The target is an acylphosphatase from Roseibium sp.: MSEITTVHVVVEGRVQGVGYRGWCADAAVERRLSGWVRNLKSGAVEAIFSGPSDTVSDMLEHLWRGPAFARVRAVKPTPSDKVLTGEFEIRESA

The starting design is an 87-residue minibinder: SRRRDAAFLKILARQLRFVVRRFREENAPEFRRPIRSALSKLRFYAKRSRAEDQVSALIRIASRLRAHRGANPELLESVDELLAALR

Computed backbone of the complex, before any changes:
Amino acid sequence: MSEITTVHVVVEGRVQGVGYRGWCADAAVERRLSGWVRNLKSGAVEAIFSGPSDTVSDMLEHLWRGPAFARVRAVKPTPSDKVLTGEFEIRESA
Amino acid sequence: SRRRDAAFLKILARQLRFVVRRFREENAPEFRRPIRSALSKLRFYAKRSRAEDQVSALIRIASRLRAHRGANPELLESVDELLAALR
């Protein structure tokens, strides 16, 4: 089993109201990542991903794309010591 | 921990390479700020992890950035700060 890495990320840009959370959750599920995604009051999207480090890296690259009407201007990861398991969730806005 | 920081540095380096490629291909000045942020984080985690295995890859990315016509003085300063930290 590969090393499990957890990364907290804030995505900035035109990322709310464009289907970003659903798109993000679908991409995370496809990659079998654990974690969650939610909107922030600032207009950003916040997420956490737990899984193999190569898979997490691939997910971070994918976040720059977004759904068709998204305009991602920054993907800001930070490390986390948490280990998340289970299904990827969409959480309530904060 | 130094091990967590080293693992995260590899993730950051891969992300920087991806964003720099897009910056060069799209010639889009809005990538300057996120690249500067990534360079600053890379400098921080490179010092903490003593990331010798990433040094040549980071030098290569920094050199490509320095040569790019879209690099402004602030971006070049961030590149130079990273390069200094790797020595």

The site spans a target helix carrying Ser57, Leu60, Glu61 and Trp64, the neighboring strands carrying Thr5, Val7 and Val75 to Pro79, and loop residues including Asp81. The binder lays its first helix across this surface, supported by its second. All structures and effects on binding here are computed, reflecting a model's judgment of the interface rather than a measurement. Each variant makes one replacement in the running best, initially the starting design.

## Variant 1: Phe18 to Asn

The binder's Phe18, in its first helix, rests against the target's Glu61 and Trp64. With Asn here, the binder is expected to bind less tightly, so Phe stays.

Asn reaches the same residues, while hydrogen bonds shift elsewhere and the binder's Arg4 loses its packing. A small polar amide is probably a poorer partner for tryptophan than an aromatic ring.

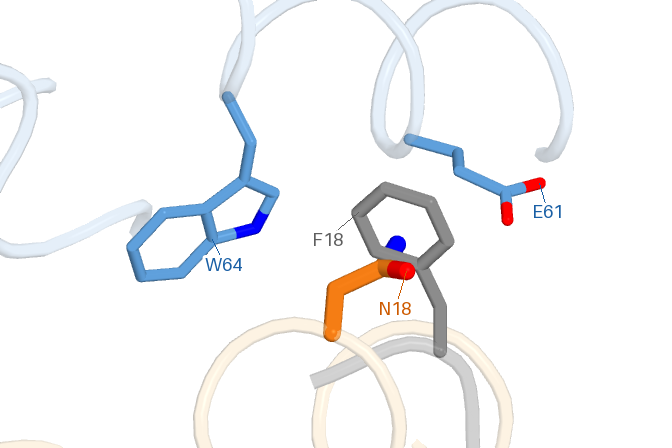
Phe18 to Asn beside the target's Glu61 and Trp64, with the old side chain gray, the new one orange and target residues blue. These views use one predicted model apiece and draw its polar contacts as dashes; the description keeps to bonds found in a majority of the models.

## Variant 2: Arg14 to Tyr

Arg14, also in the first helix, forms a salt bridge with the target's Glu61, hydrogen-bonds to the Asp54 backbone and lies against Ser57. In the prediction, Tyr seems to hurt binding badly, and it is dropped.

The model cannot place this variant reliably. Losing a flexible, positive side chain beside an acidic stretch of target helix is a plausible cause.

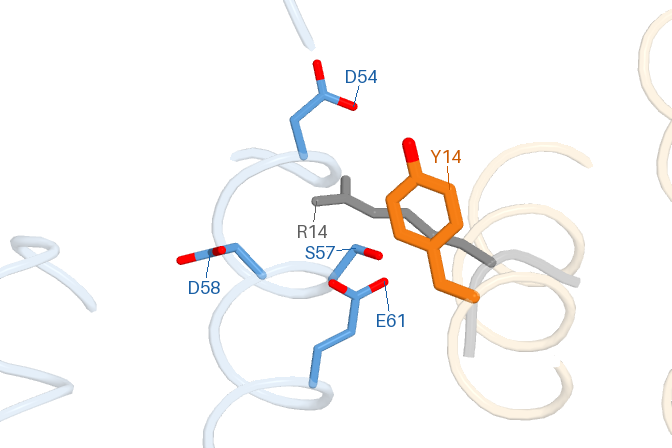
Arg14 to Tyr, with the target's Asp54, Ser57, Asp58 and Glu61.

## Variant 3: Phe8 to Met

The first helix sets Phe8 against the target's Val7, Pro77, Thr78 and Pro79. Computationally, the Met variant compares unfavorably with the running best, which stands.

Met keeps the other contacts but misses the target's Val7. Although hydrophobic, its slender chain probably covers this patch less fully than a ring.

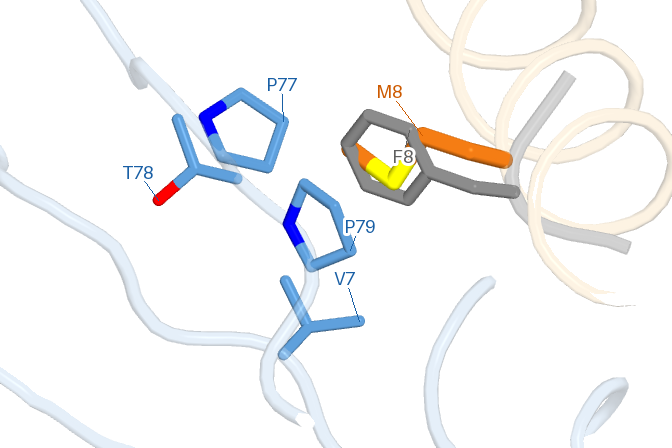
Phe8 to Met, with the target's Val7, Pro77, Thr78 and Pro79.

## Variant 4: Phe8 to Gln

Gln now takes the place of the same ring, between the target's Val7 and prolines. The binder is expected to bind far less tightly, and Phe remains.

No dependable binding pose emerges. Gln resembles Met in length but is polar, suggesting that this patch needs hydrophobic character as well as shape.

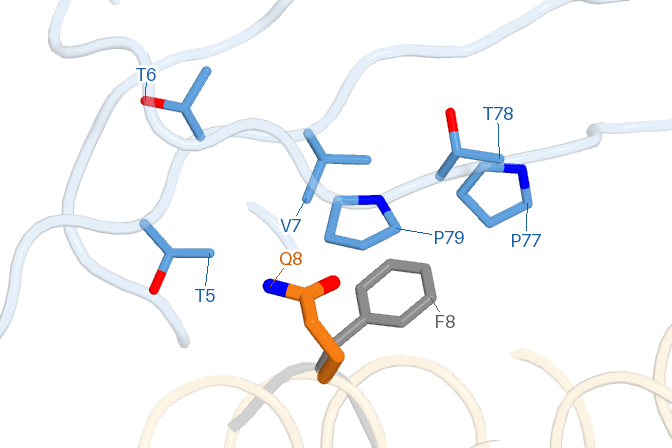
Phe8 to Gln laid onto the earlier design's pose, with the target's Thr5 to Val7 and Pro77 to Pro79.

## Variant 5: Ala7 to Val

Ala7, in the binder's first helix, only grazes the target's Glu3. Val is predicted to help binding, and this variant becomes the running best.

The new side chain packs against the target's Thr5. Its extra methyl groups likely bridge a gap that Ala leaves open.

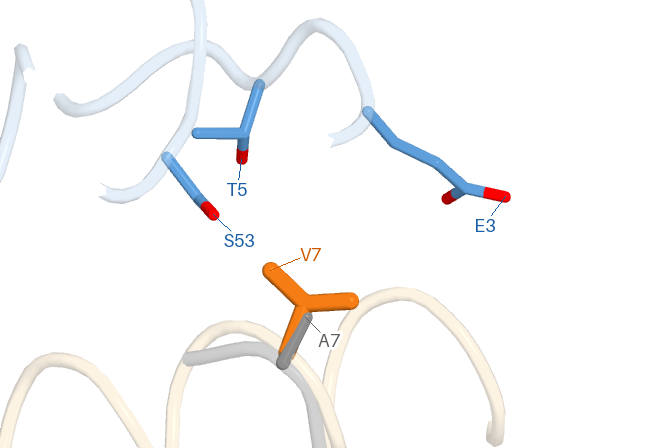
Ala7 to Val, with the target's Glu3, Thr5 and Ser53.

## Variant 6: Arg4 to Glu

Near the start of the first helix, Arg4 lies against the target's Pro79 and Asp81, forming a salt bridge with the latter. Computationally, the Glu variant falls far below the running best and is discarded.

Glu puts a negative charge close to Asp81, presumably turning an attraction into a repulsion.

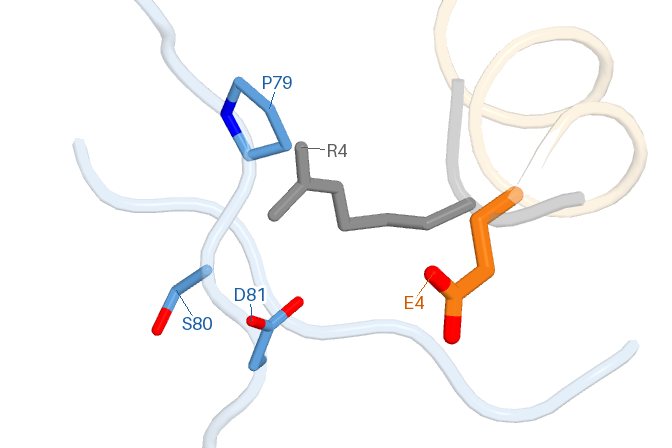
Arg4 to Glu, with the target's Pro79, Ser80 and Asp81.

## Variant 7: Glu30 to Asp

Glu30, in the binder's second helix, makes a salt bridge with the target's Arg71. With Asp, the binder is expected to bind about as tightly, so Glu is retained.

The shorter acid makes no lasting target contact, and the binder's Arg14 loses its hydrogen bond to the target's Asp54. Neither interaction appears essential, perhaps because water competes for exposed polar groups.

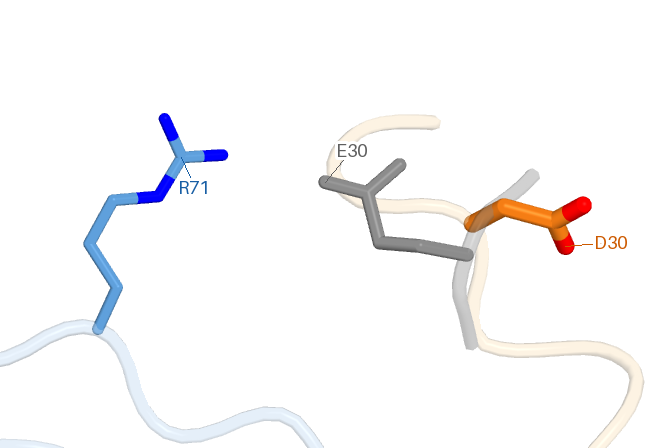
Glu30 to Asp, with the target's Arg71.

## Variant 8: Arg33 to Asn

Arg33 sits in the second helix without consistently touching the target. Asn looks neutral for predicted binding and is not carried forward.

It does not engage the target either, which likely explains the lack of effect.

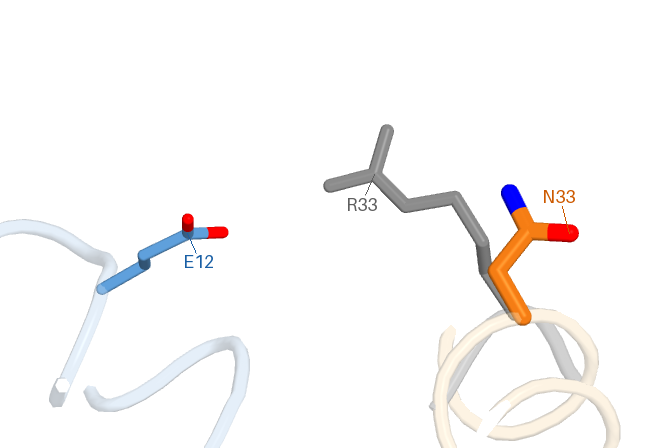
Arg33 to Asn, with the target's Glu12.

## Variant 9: Arg3 to His

The binder's Arg3, in the first helix, forms a salt bridge with the target's Glu3. Computationally, the His variant binds comparably to the running best, so Arg stays.

His packs against Glu3 and hydrogen-bonds to it, so one polar interaction apparently stands in for another.

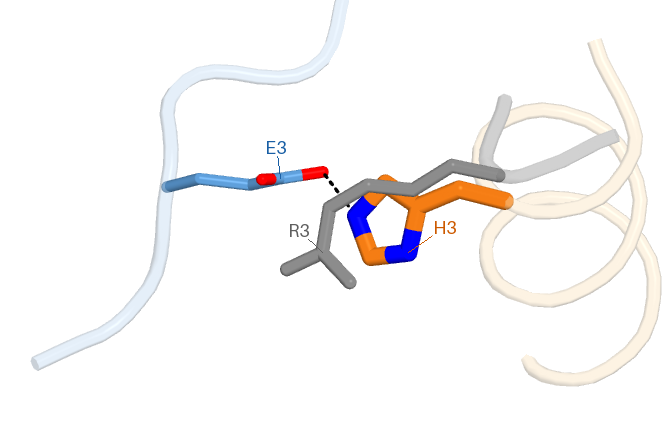
Arg3 to His, with the target's Glu3.

## Variant 10: Ile11 to Ser

In the running best, Ile11 of the first helix lightly brushes the target's Thr5, Val7, Ser53, Ser57 and Leu60. With Ser, the binder is expected to bind much more weakly, and Ile is kept.

The model finds no convincing arrangement for the pair. Ile probably fills the space between target helix and strand, where Ser would leave a cavity. Light contacts need not mean a dispensable residue.

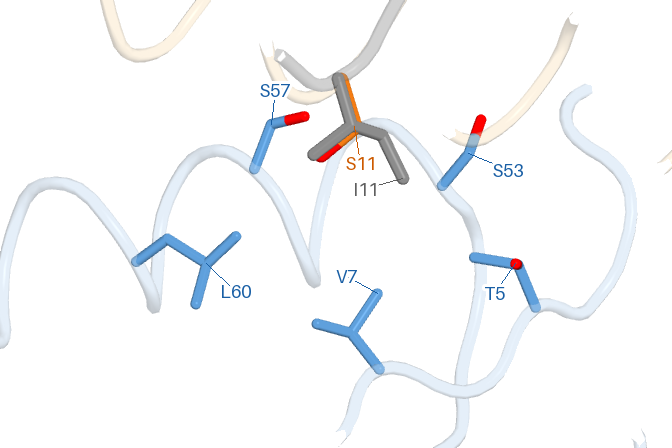
Ile11 to Ser laid onto the earlier design's pose, with the target's Thr5, Val7, Ser53, Ser57 and Leu60.

## Variant 11: Arg4 to Tyr

Tyr is tried in place of the binder's Arg4, which contacts the target's Pro79 and Asp81. It seems to hurt predicted binding and is set aside.

Tyr holds neither contact, although the binder's Arg14 gains a salt bridge with the target's Asp58. Since Tyr is uncharged, the result suggests that Arg4's own interactions matter, beyond simply avoiding repulsion.

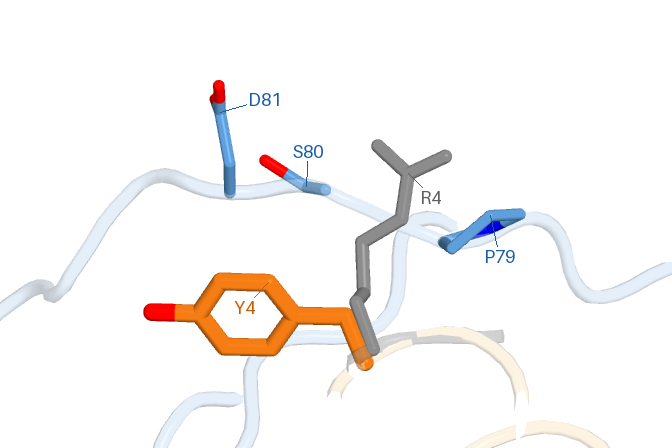
Arg4 to Tyr, with the target's Pro79, Ser80 and Asp81.

## Variant 12: Gln15 to Tyr

Gln15, in the first helix, touches the target's Leu60 in the running best. Computationally, the Tyr variant compares favorably and becomes the new running best, retaining the binder's Val7.

Tyr packs against the target's Trp64, Val75 and Pro77, and hydrogen-bonds to Trp64 and the Val75 backbone. The binder's Ile11 also settles against the target's Ser53, while Arg14 loses its bond to Asp54. Better filling of this largely nonpolar hollow may explain the gain.

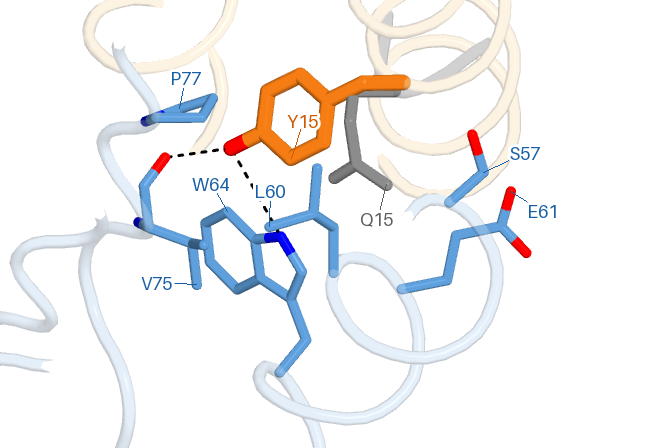
Gln15 to Tyr, with the target's Ser57, Leu60, Glu61, Trp64, Val75 and Pro77.

## Variant 13: Phe8 to Ile

The binder's Phe8 still spans the target's Val7 and Pro77 to Pro79. With Ile, the binder is expected to bind less tightly, so Phe stays.

Ile reaches only Pro79. Some packing is gained elsewhere, but the binder's Val7 loses the target's Thr5 and Arg4 loses Pro79. As with Met, hydrophobicity seems insufficient without the ring's breadth.

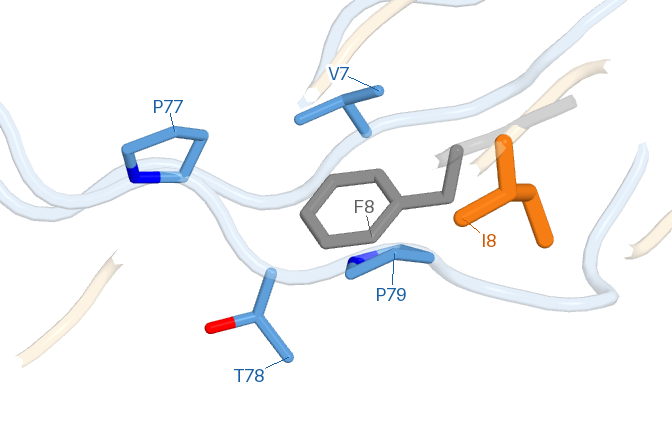
Phe8 to Ile, with the target's Val7, Pro77, Thr78 and Pro79.

## Variant 14: Phe18 to Tyr

This replacement adds a hydroxyl to the binder ring lying against the target's Glu61 and Trp64. It appears neutral for computed binding and is not adopted.

Tyr preserves both contacts, and the binder's Pro34 now touches the target's Ala74. Together with the Asn result, this suggests that the ring is what counts.

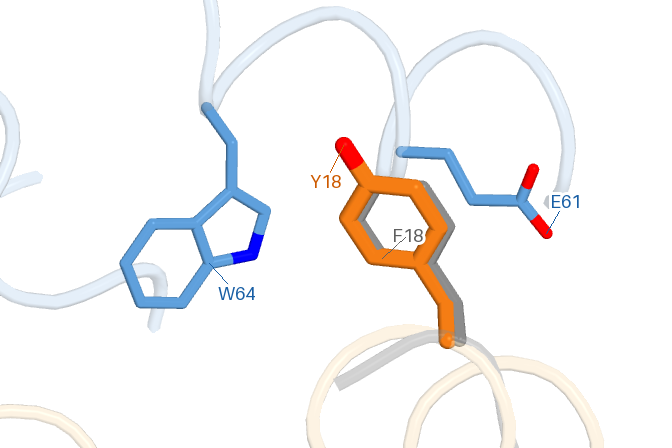
Phe18 to Tyr, with the target's Glu61 and Trp64.

## Variant 15: Arg4 to Glu

This replacement returns, now in the binder carrying Tyr15, where Arg4 still contacts the target's Pro79 and Asp81. Computationally, the variant compares unfavorably with the running best, though less severely than before, and Arg remains.

This time Glu has no persistent target contact. Forfeiting Arg's packing and salt bridge is the likely cost shared by every replacement tried here.

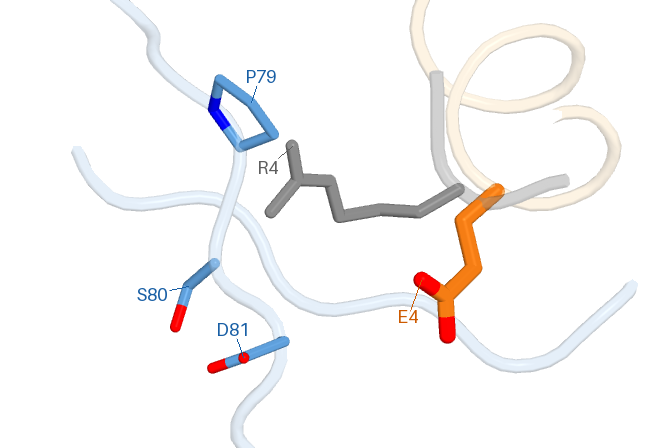
Arg4 to Glu, with the target's Pro79, Ser80 and Asp81.

## Variant 16: Tyr15 to Met

The binder's Tyr15 packs against the target's Trp64, Val75 and Pro77, with hydrogen bonds to Trp64 and the Val75 backbone. With Met, the binder is expected to bind more tightly, and the replacement is kept.

Met gives up those hydrogen bonds but preserves the packing and adds the target's Leu60. The binder's Pro34 also meets the target's Ala74. Close nonpolar fit probably matters more here than hydrogen bonding, and flexible Met can follow the hollow's shape.

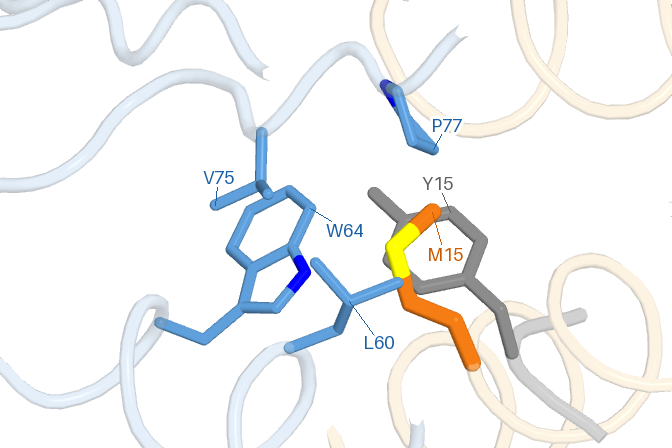
Tyr15 to Met, with the target's Leu60, Trp64, Val75 and Pro77.

## What the target wants

The best design overall combines Ala7 to Val with Gln15 to Met, and has a confidently modelled interface and far better predicted binding than the start: SRRRDAVFLKILARMLRFVVRRFREENAPEFRRPIRSALSKLRFYAKRSRAEDQVSALIRIASRLRAHRGANPELLESVDELLAALR

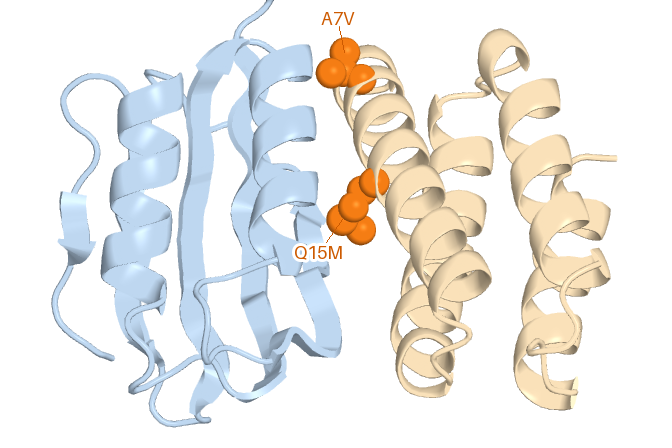
The final complex, with the target pale blue, the binder pale orange and side chains that differ from the start as orange spheres.

The predictions favor a nonpolar face along the binder's first helix. That means Val7 against the target's Thr5, a broad Phe8 over the target's Val7 and prolines, Ile11 between helix and strand, and flexible Met15 among Leu60, Trp64, Val75 and Pro77. Binder position 18 suits an aromatic ring, Phe or Tyr, beside the target's Trp64.

Alongside this face, the predictions favor the binder's Arg4 and Arg14, paired with the target's Asp81 and Glu61. Binder positions 3, 30 and 33 tolerate the polar alternatives tried. The changes to avoid are smaller or polar side chains at 8, small polar ones at 11 and 18, Tyr in place of Arg4 or Arg14, and a negative charge facing the target's Asp81.